User: The target is an FHA domain-containing protein from Bacteroidales, possibly just one domain of it, and the binder is a nanobody.

Target: MKLLKIGSSSSSNIVLNSEFVSSHHAEILLLDSGEIILEDKNSTNGTFVGGKKITPNKEVTLNSAAF

Starting nanobody: QVQLQESGGGTVQPGGSLKLSCSAAPEFGFIIFAVGWFRQAPGQEREFVAGIDLFDGSTYYADSVKGRFTISRDNAMNAVYLQMNSVKAEDTAVYYCAAAVINLGPPTARGYDYWGQGTQVTVSS

Co-folded model of the target and the binder:
Amino acid sequence: MKLLKIGSSSSSNIVLNSEFVSSHHAEILLLDSGEIILEDKNSTNGTFVGGKKITPNKEVTLNSAAF
Amino acid sequence: QVQLQESGGGTVQPGGSLKLSCSAAPEFGFIIFAVGWFRQAPGQEREFVAGIDLFDGSTYYADSVKGRFTISRDNAMNAVYLQMNSVKAEDTAVYYCAAAVINLGPPTARGYDYWGQGTQVTVSS
């Protein structure tokens, strides 16, 4: 299980230097099962998957095998 | 934007090998979490071939290609490859690279799936 912080802060695991990205924008949790859990951390401009805004502070499971 | 470019298509003899490449150049605010290869033969629906999860490297294959095709990635080059071995006539198709993304941006949607233009693979004797 591995946690990745995503944001514009230099302390993030994935650093995105964009004016539209919050300092602590989102988190990804990589489960040992291979599942990917995404959570928007109440970012200013939101987090989108497949064109749809995900609910802030709510875990969303991403399934890469569903290609 | 995520820009995908396939390369490596061409003509190959049955039983031969071919390697396809997909390069991705994501802009800031996009995270690619998966890349897949799909194919479409004339008169057929587009079908999944192989996929790779970019966070942990997990791979997935359609039953029709298991044991013959291998998907892999080059972490340094933002490239994903499809190694096609022991090719058959039924593998003749246009092969498409596709990316699944997370968009960290404005409310207007930028996080939908992205597809390359396709590369032709022809298996003929």
């Amino acid at each position: 299980m591995k946690l990745l912080k995503i944001g514009s802060s230099s302390s993030s695991n994935i650093v995105l230097n964009s004016e539209f990205v919050s300092s602590h924008h989102a988190e990804i949790l990589l489960l040992d099962s291979g599942e990917i859990i995404l959570e928007d951390k109440n970012s200013t401009n939101g987090t989108f998957v497949g064109g749809k805004k995900i609910t802030p502070n709510k875990e969303v499971t991403l399934n890469s095998a569903a290609f | 934007q995520v820009q995908l470019q396939e390369s490596g298509g061409g003509t190959v003899q049955p039983g031969g090998s071919l390697k396809l490449s997909c390069s991705a150049a994501p802009e800031f605010g996009f995270i690619i979490f998966a890349v897949g290869w799909f194919r479409q033969a004339p008169g057929q629906e587009r079908e999944f071939v192989a996929g790779i999860d970019l966070f942990d490297g997990s791979t997935y294959y359609a039953d029709s290609v298991k044991g013959r095709f291998t998907i892999s990635r080059d972490n340094a080059m933002n490239a994903v490859y499809l190694q096609m071995n022991s090719v058959k006539a039924e593998d003749t198709a246009v092969y498409y690279c596709a990316a699944a993304v997370i968009n960290l941006g404005p409310p207007t949607a930028r996080g939908y799936d992205y597809w390359g233009q396709g590369t032709q693979v022809t298996v003929s004797s």

What is the site like?

Advisor: It combines hydrophobic strand residues, including Leu16, Ile28 and Phe48, with loops such as the stretch from Leu62 to Phe67. All three nanobody CDRs reach it. Numbering is sequential along each chain, not by an antibody scheme. Every structure and outcome here is a computer prediction, not a measurement.

User: What does P106G do in the binder's CDR3?

Advisor: Pro106 rests on target Phe20. The variant ranks higher and becomes the working design. Glycine only grazes target Phe20 and Phe48, so the benefit may come from backbone freedom.

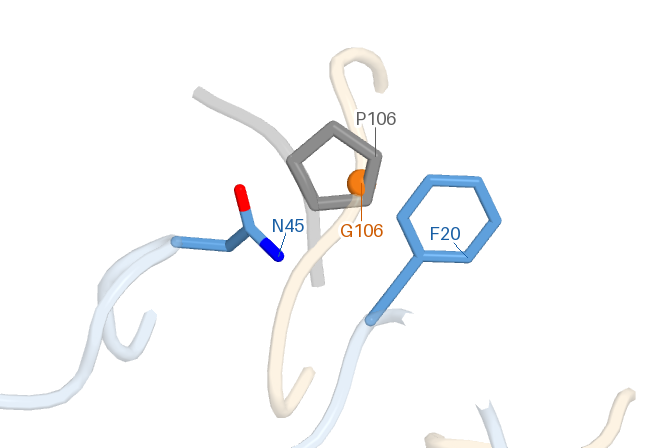
P106G near target Phe20 and Asn45, with old side chains gray, new ones orange and target residues blue. In every panel, a dashed line is a polar contact in that particular model; the discussion ignores those that don't recur across predictions.

User: And I102P/G105R?

Advisor: Ile102 contacts target Leu38 and Leu62, while Gly105 shares a backbone hydrogen bond with target Gly46. Predicted affinity falls steeply, and no reliable pose emerges. Either substitution could distort the loop.

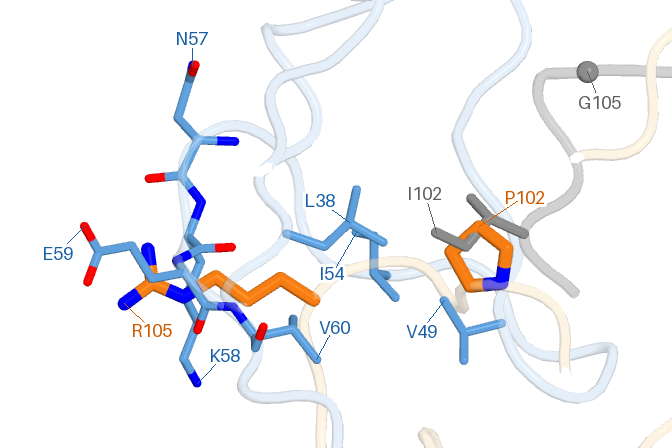
I102P/G105R overlaid on the earlier pose, near target Leu38 and Val49.

User: What about L104Q?

Advisor: Leu104 sits among target Ile6, Leu16, Val21 and His25, hydrogen-bonding to the last through its backbone. The variant is far less likely to bind, by the model. Its placement is uncertain; a polar amide probably suits this greasy pocket poorly.

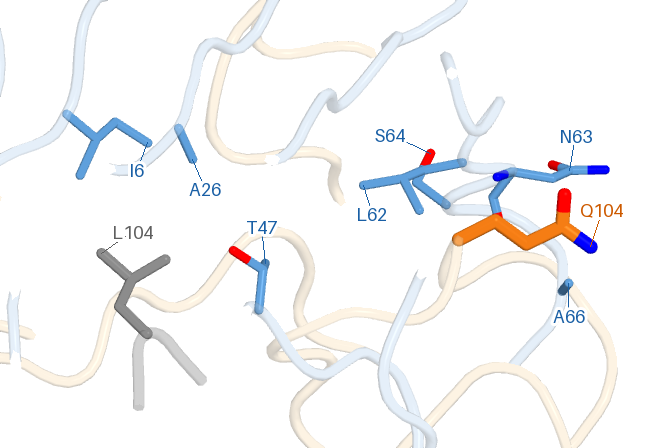
L104Q overlaid on the earlier pose, with target Ile6, Ala26 and Thr47.

User: How does N103Q fare?

Advisor: Asn103 pairs backbones with target Phe48. Predicted affinity rises, and the substitution is kept. The pairing persists, while binder Phe55 picks up target Ile14 and binder Ile102 picks up target Ile28, suggesting a subtle reseating.

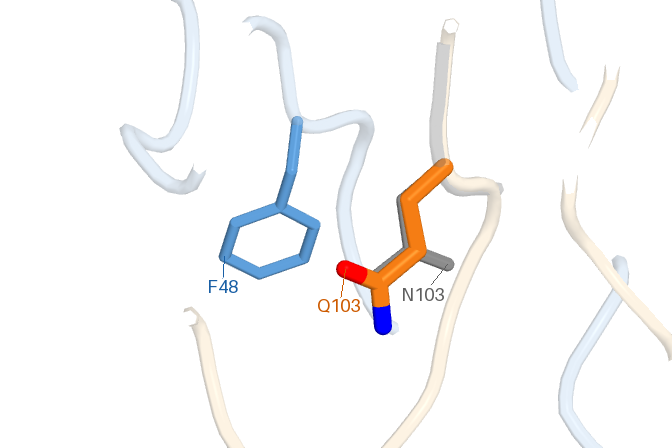
N103Q beside target Phe48.

User: What happens with V35R/R110H?

Advisor: Val35 in CDR1 brushes target Phe67, and Arg110 in CDR3 bonds to target Gly51, backbone to backbone. The variant ranks much lower. His110 holds no steady contact, though binder Gly111 gains a backbone bond to target Gly50. Arg35 still only brushes Phe67 and may disturb the nanobody's core, but the two effects cannot be separated.

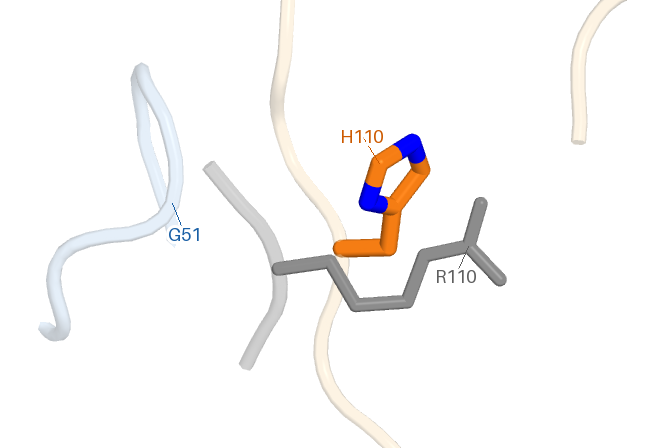
R110H near target Gly51.

User: And A100R?

Advisor: Ala100 in CDR3 lies against target Phe67. The substitution is predicted to strengthen binding and joins the working design. Arginine keeps that contact and hydrogen-bonds to the backbones of target Asn63 and Ala66, plausibly anchoring that loop. Binder Phe33 also gains target Val49, although the Ile14 and Ile28 contacts that came with N103Q lapse.

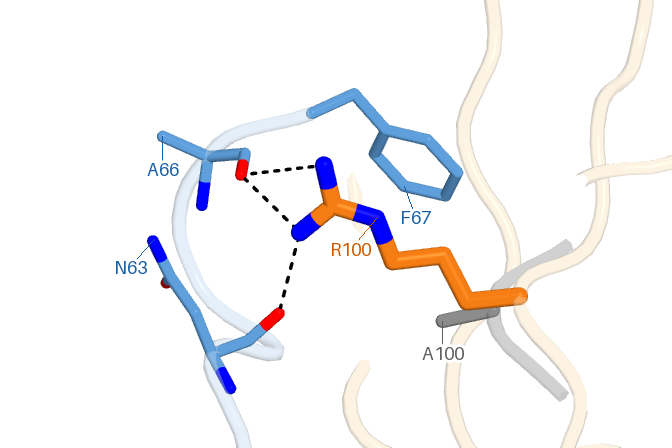
A100R with target Asn63, Ala66 and Phe67.

User: What does Y112W do?

Advisor: Tyr112 leans on target Gly51. Predicted affinity drops sharply. Tryptophan hardly reaches Gly51, and binder Phe33 and Ile102 both lose target Val49, so the larger ring may unsettle its neighbors.

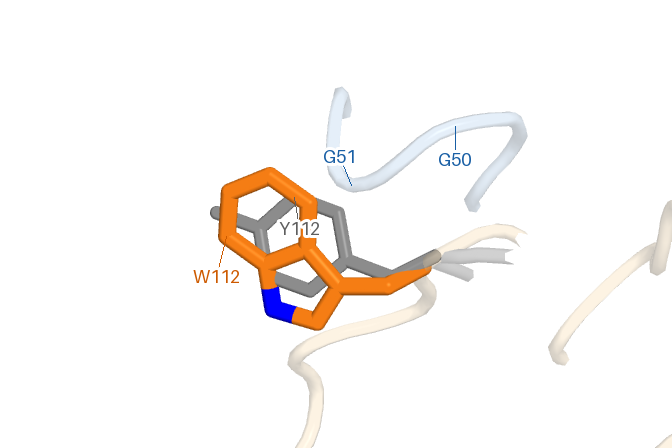
Y112W beside target Gly50 and Gly51.

User: What about L104N?

Advisor: In the working design, Leu104 touches target Leu16, Val21, His25 and Thr47. The variant ranks far lower. As with glutamine, no dependable pose forms, again suggesting that this pocket disfavors polar side chains.

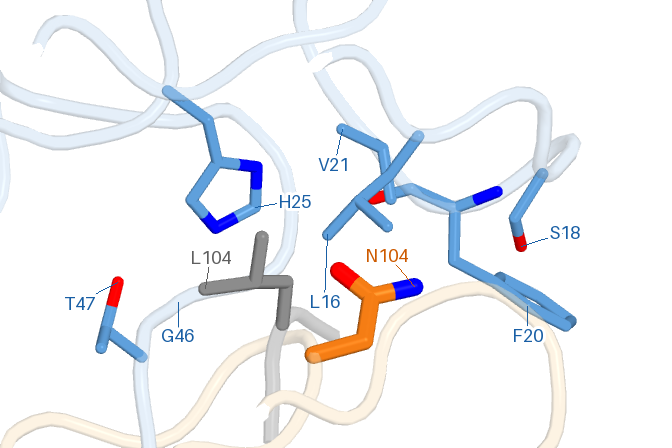
L104N overlaid on the earlier pose, among target Leu16, Val21, His25 and Thr47.

User: And G105T?

Advisor: Gly105 makes the backbone bond to target Gly46. Threonine is predicted to weaken binding greatly. That bond disappears, binder Leu104 loses target Val21, and binder Pro107 loses target Phe20. The turn probably has little room for a side chain.

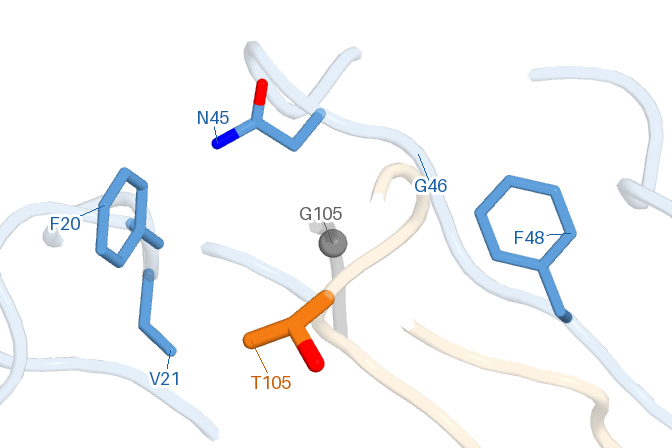
G105T near target Phe20, Val21 and Gly46.

User: How does G29N compare?

Advisor: Gly29 in CDR1 skims target Leu16 and Val21. The variant is less likely to bind, by the model. Asparagine merely skims target Ser18 and Val21, and binder Phe33 loses target Val49. These contacts offer no clear cause.

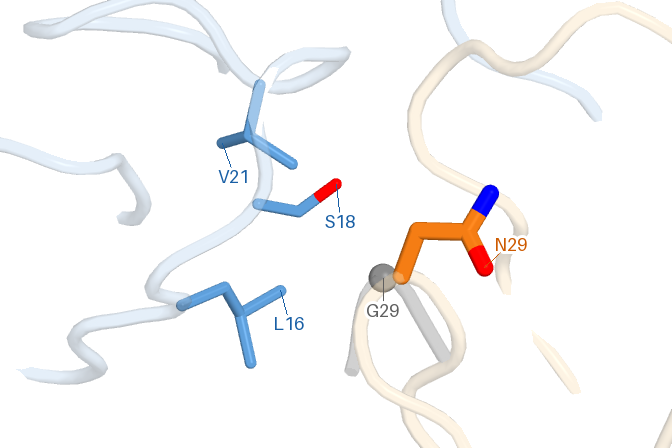
G29N near target Leu16, Ser18 and Val21.

User: What happens with R100S?

Advisor: Arg100 bonds to target Asn63 and Ala66 and lies against Phe67. Predicted affinity falls a long way. Serine scarcely meets Phe67 and seems too short to make those bonds.

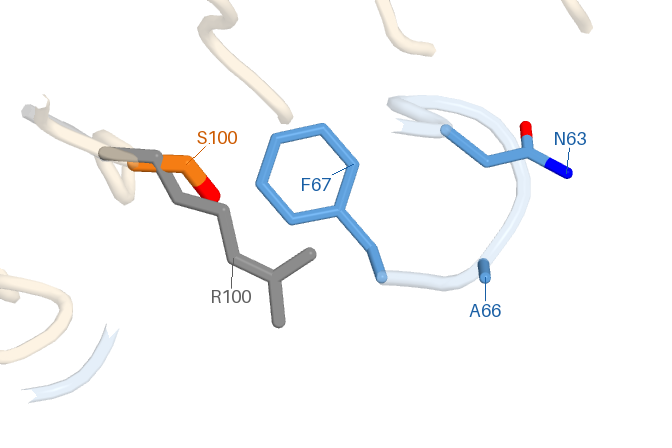
R100S with target Asn63, Ala66 and Phe67.

User: And Y60N, in CDR2?

Advisor: Tyr60 covers target Ala65. The variant ranks much lower. Asparagine makes only glancing contact, and binder contacts with target Ile14 and Val49 vanish too. The ring's reach may help seat the whole nanobody.

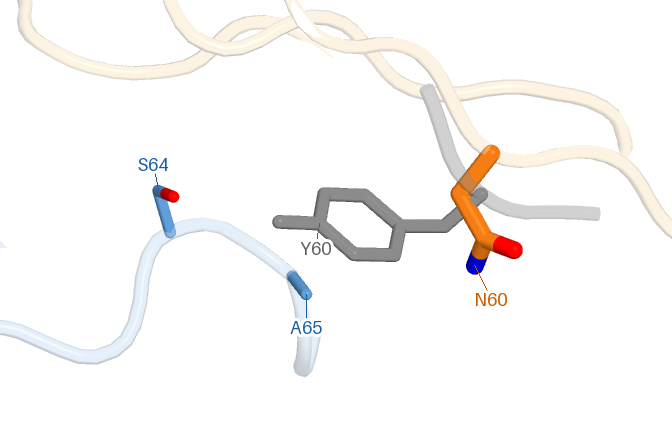
Y60N beside target Ser64 and Ala65.

User: What about R100A/A109E?

Advisor: Arg100 holds the target loop at Asn63, Ala66 and Phe67, and Ala109 touches target Phe48. The pair is predicted to weaken binding severely. The pose shifts, leaving Ala100 without steady contact and Glu109 just grazing target Gly51. Losing arginine probably matters, given R100S, but glutamate may contribute.

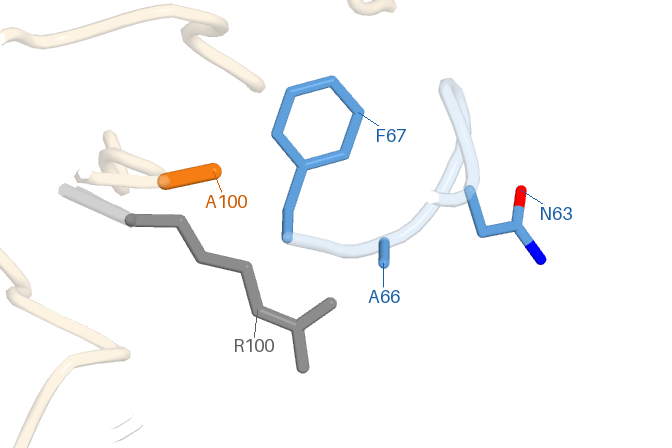
R100A near target Asn63, Ala66 and Phe67.

User: How does P107R fare?

Advisor: Pro107 sits against target Phe20. Predicted affinity is about unchanged, and proline stays. Arginine finds no lasting partner, while binder Leu104 trades target Val21 and Thr47 for Ile6. The proline contact appears dispensable.

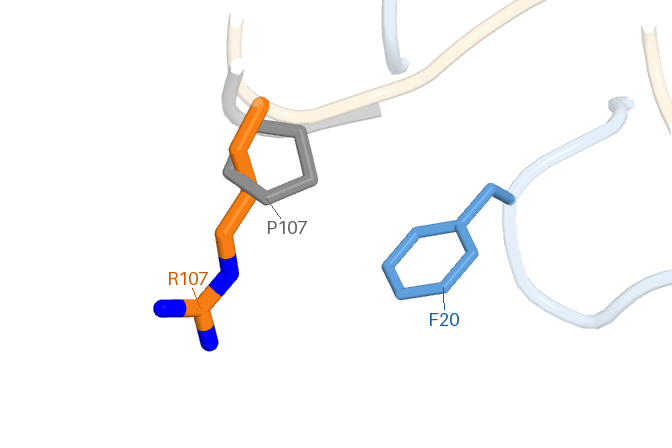
P107R near target Phe20.

User: And L104H/G111W?

Advisor: Leu104 occupies the pocket by target Leu16 and His25, and Gly111 pairs backbones with target Gly50. The variant is much less likely to bind, by the model, and has no trustworthy pose. Histidine's polarity or tryptophan's bulk could each be responsible.

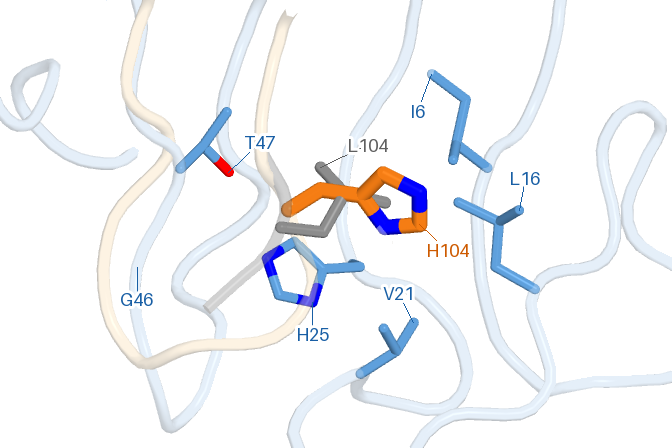
L104H overlaid on the earlier pose, among target Ile6, Leu16, Val21 and His25.

User: What does G111L do alone?

Advisor: It replaces that same glycine, bonded to target Gly50. Predicted affinity falls heavily. The bond is lost, and leucine only brushes target Gly50 and Gly51. A side chain likely keeps the backbones from approaching closely.

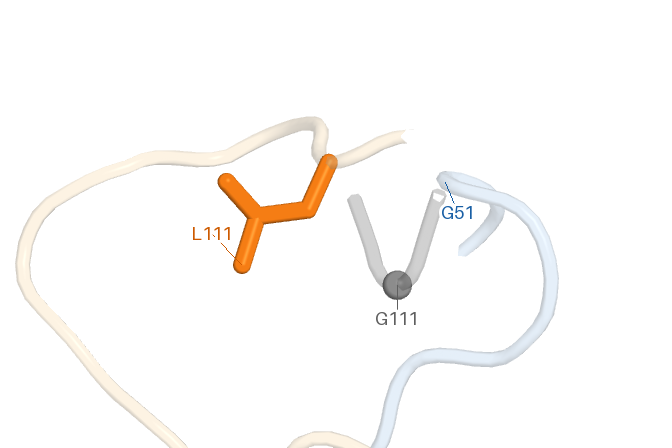
G111L near target Gly51, with the old binder overlaid on the new pose.

User: What about A98V?

Advisor: Ala98, at the base of CDR3, touches target Phe67. The variant ranks far lower. Valine keeps the contact and the binder's own Phe48 joins it, but binder Ile31 loses target Ile14, and binder Phe33 and Ile102 lose target Val49. The added bulk may nudge the interface out of register.

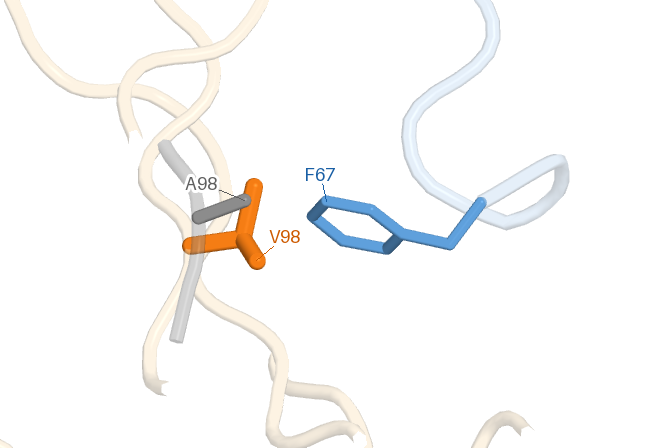
A98V beside target Phe67.

User: And F33L?

Advisor: Phe33 in CDR1 spans target Val49, Leu62 and Ser64. Leucine is predicted to weaken binding drastically, with no convincing pose. Hydrophobicity alone seems insufficient here without the broad aromatic ring.

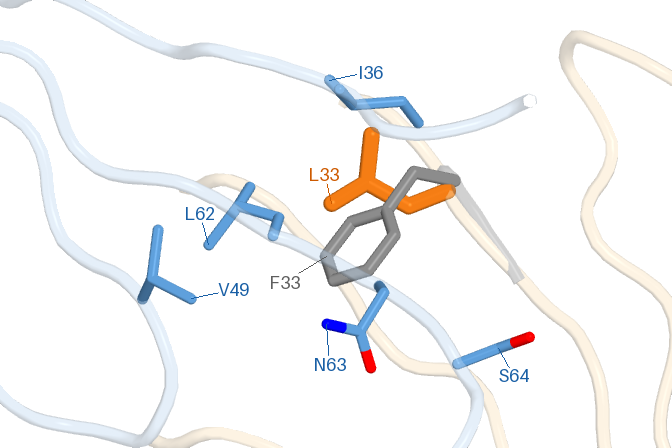
F33L with target Ile36, Val49, Leu62 and Ser64.

User: What happens with D56N/L104F?

Advisor: Asp56 in CDR2 hardly touches target Gly34, while Leu104 contacts target Leu16, Val21, His25 and Thr47. The variant ranks higher and becomes the working design. Asn56 donates a hydrogen bond to the Gly34 backbone. Phe104 gives up Val21 but adds target Ile6, Ala26 and Leu38, apparently filling the pocket more deeply, and binder Gly105 gains a backbone bond to His25. Either substitution, or both, could explain the gain.

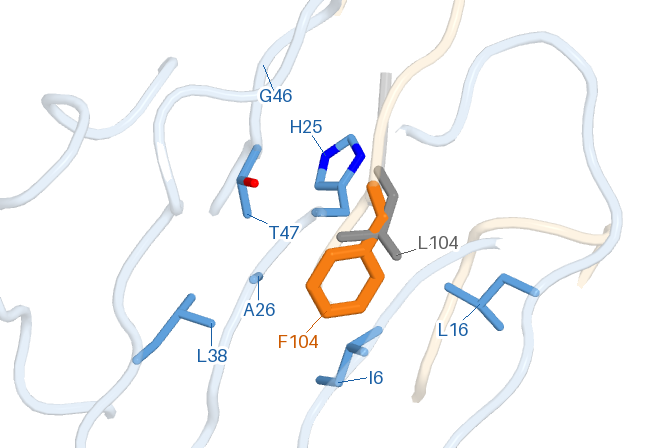
L104F among target Ile6, Leu16, His25, Ala26, Leu38 and Thr47.

User: Which design comes out best overall?

Advisor: That one, carrying D56N/A100R/N103Q/L104F/P106G. It ranks far higher than the starting nanobody, and its predicted interface is confident.

Final nanobody: QVQLQESGGGTVQPGGSLKLSCSAAPEFGFIIFAVGWFRQAPGQEREFVAGIDLFNGSTYYADSVKGRFTISRDNAMNAVYLQMNSVKAEDTAVYYCAARVIQFGGPTARGYDYWGQGTQVTVSS

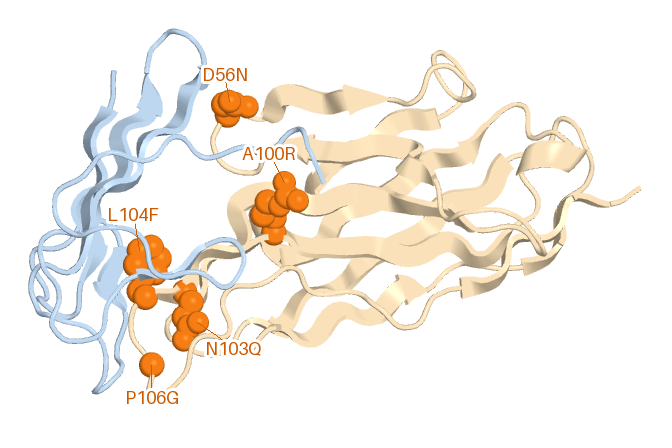
The final complex, with the target pale blue, the binder pale orange and side chains that differ from the start as orange spheres.

User: So what does this target want from a binder?

Advisor: The predictions favor hydrophobic anchors surrounded by hydrogen bonds to the target's backbone. Binder position 104 needs a nonpolar side chain, leucine or phenylalanine, in the pocket by target Leu16 and His25. Phe33 supplies a ring over target Val49 and Leu62, and Tyr60 another over target Ala65. Arg100 has the length and hydrogen-bond donors to reach target Asn63 and Ala66.

CDR3 also pairs backbones with the target: Gln103 with Phe48, Gly105 with Gly46, and Gly111 with Gly50 and Gly51. Glycine is favored at binder position 106, and position 107 tolerates arginine. Asn56 adds a bond to target Gly34, though its separate worth is unknown.

The predictions argue against polar residues at binder position 104, smaller side chains at 33, 60 or 100, side chains at 105 or 111, and extra bulk at 98 or 112.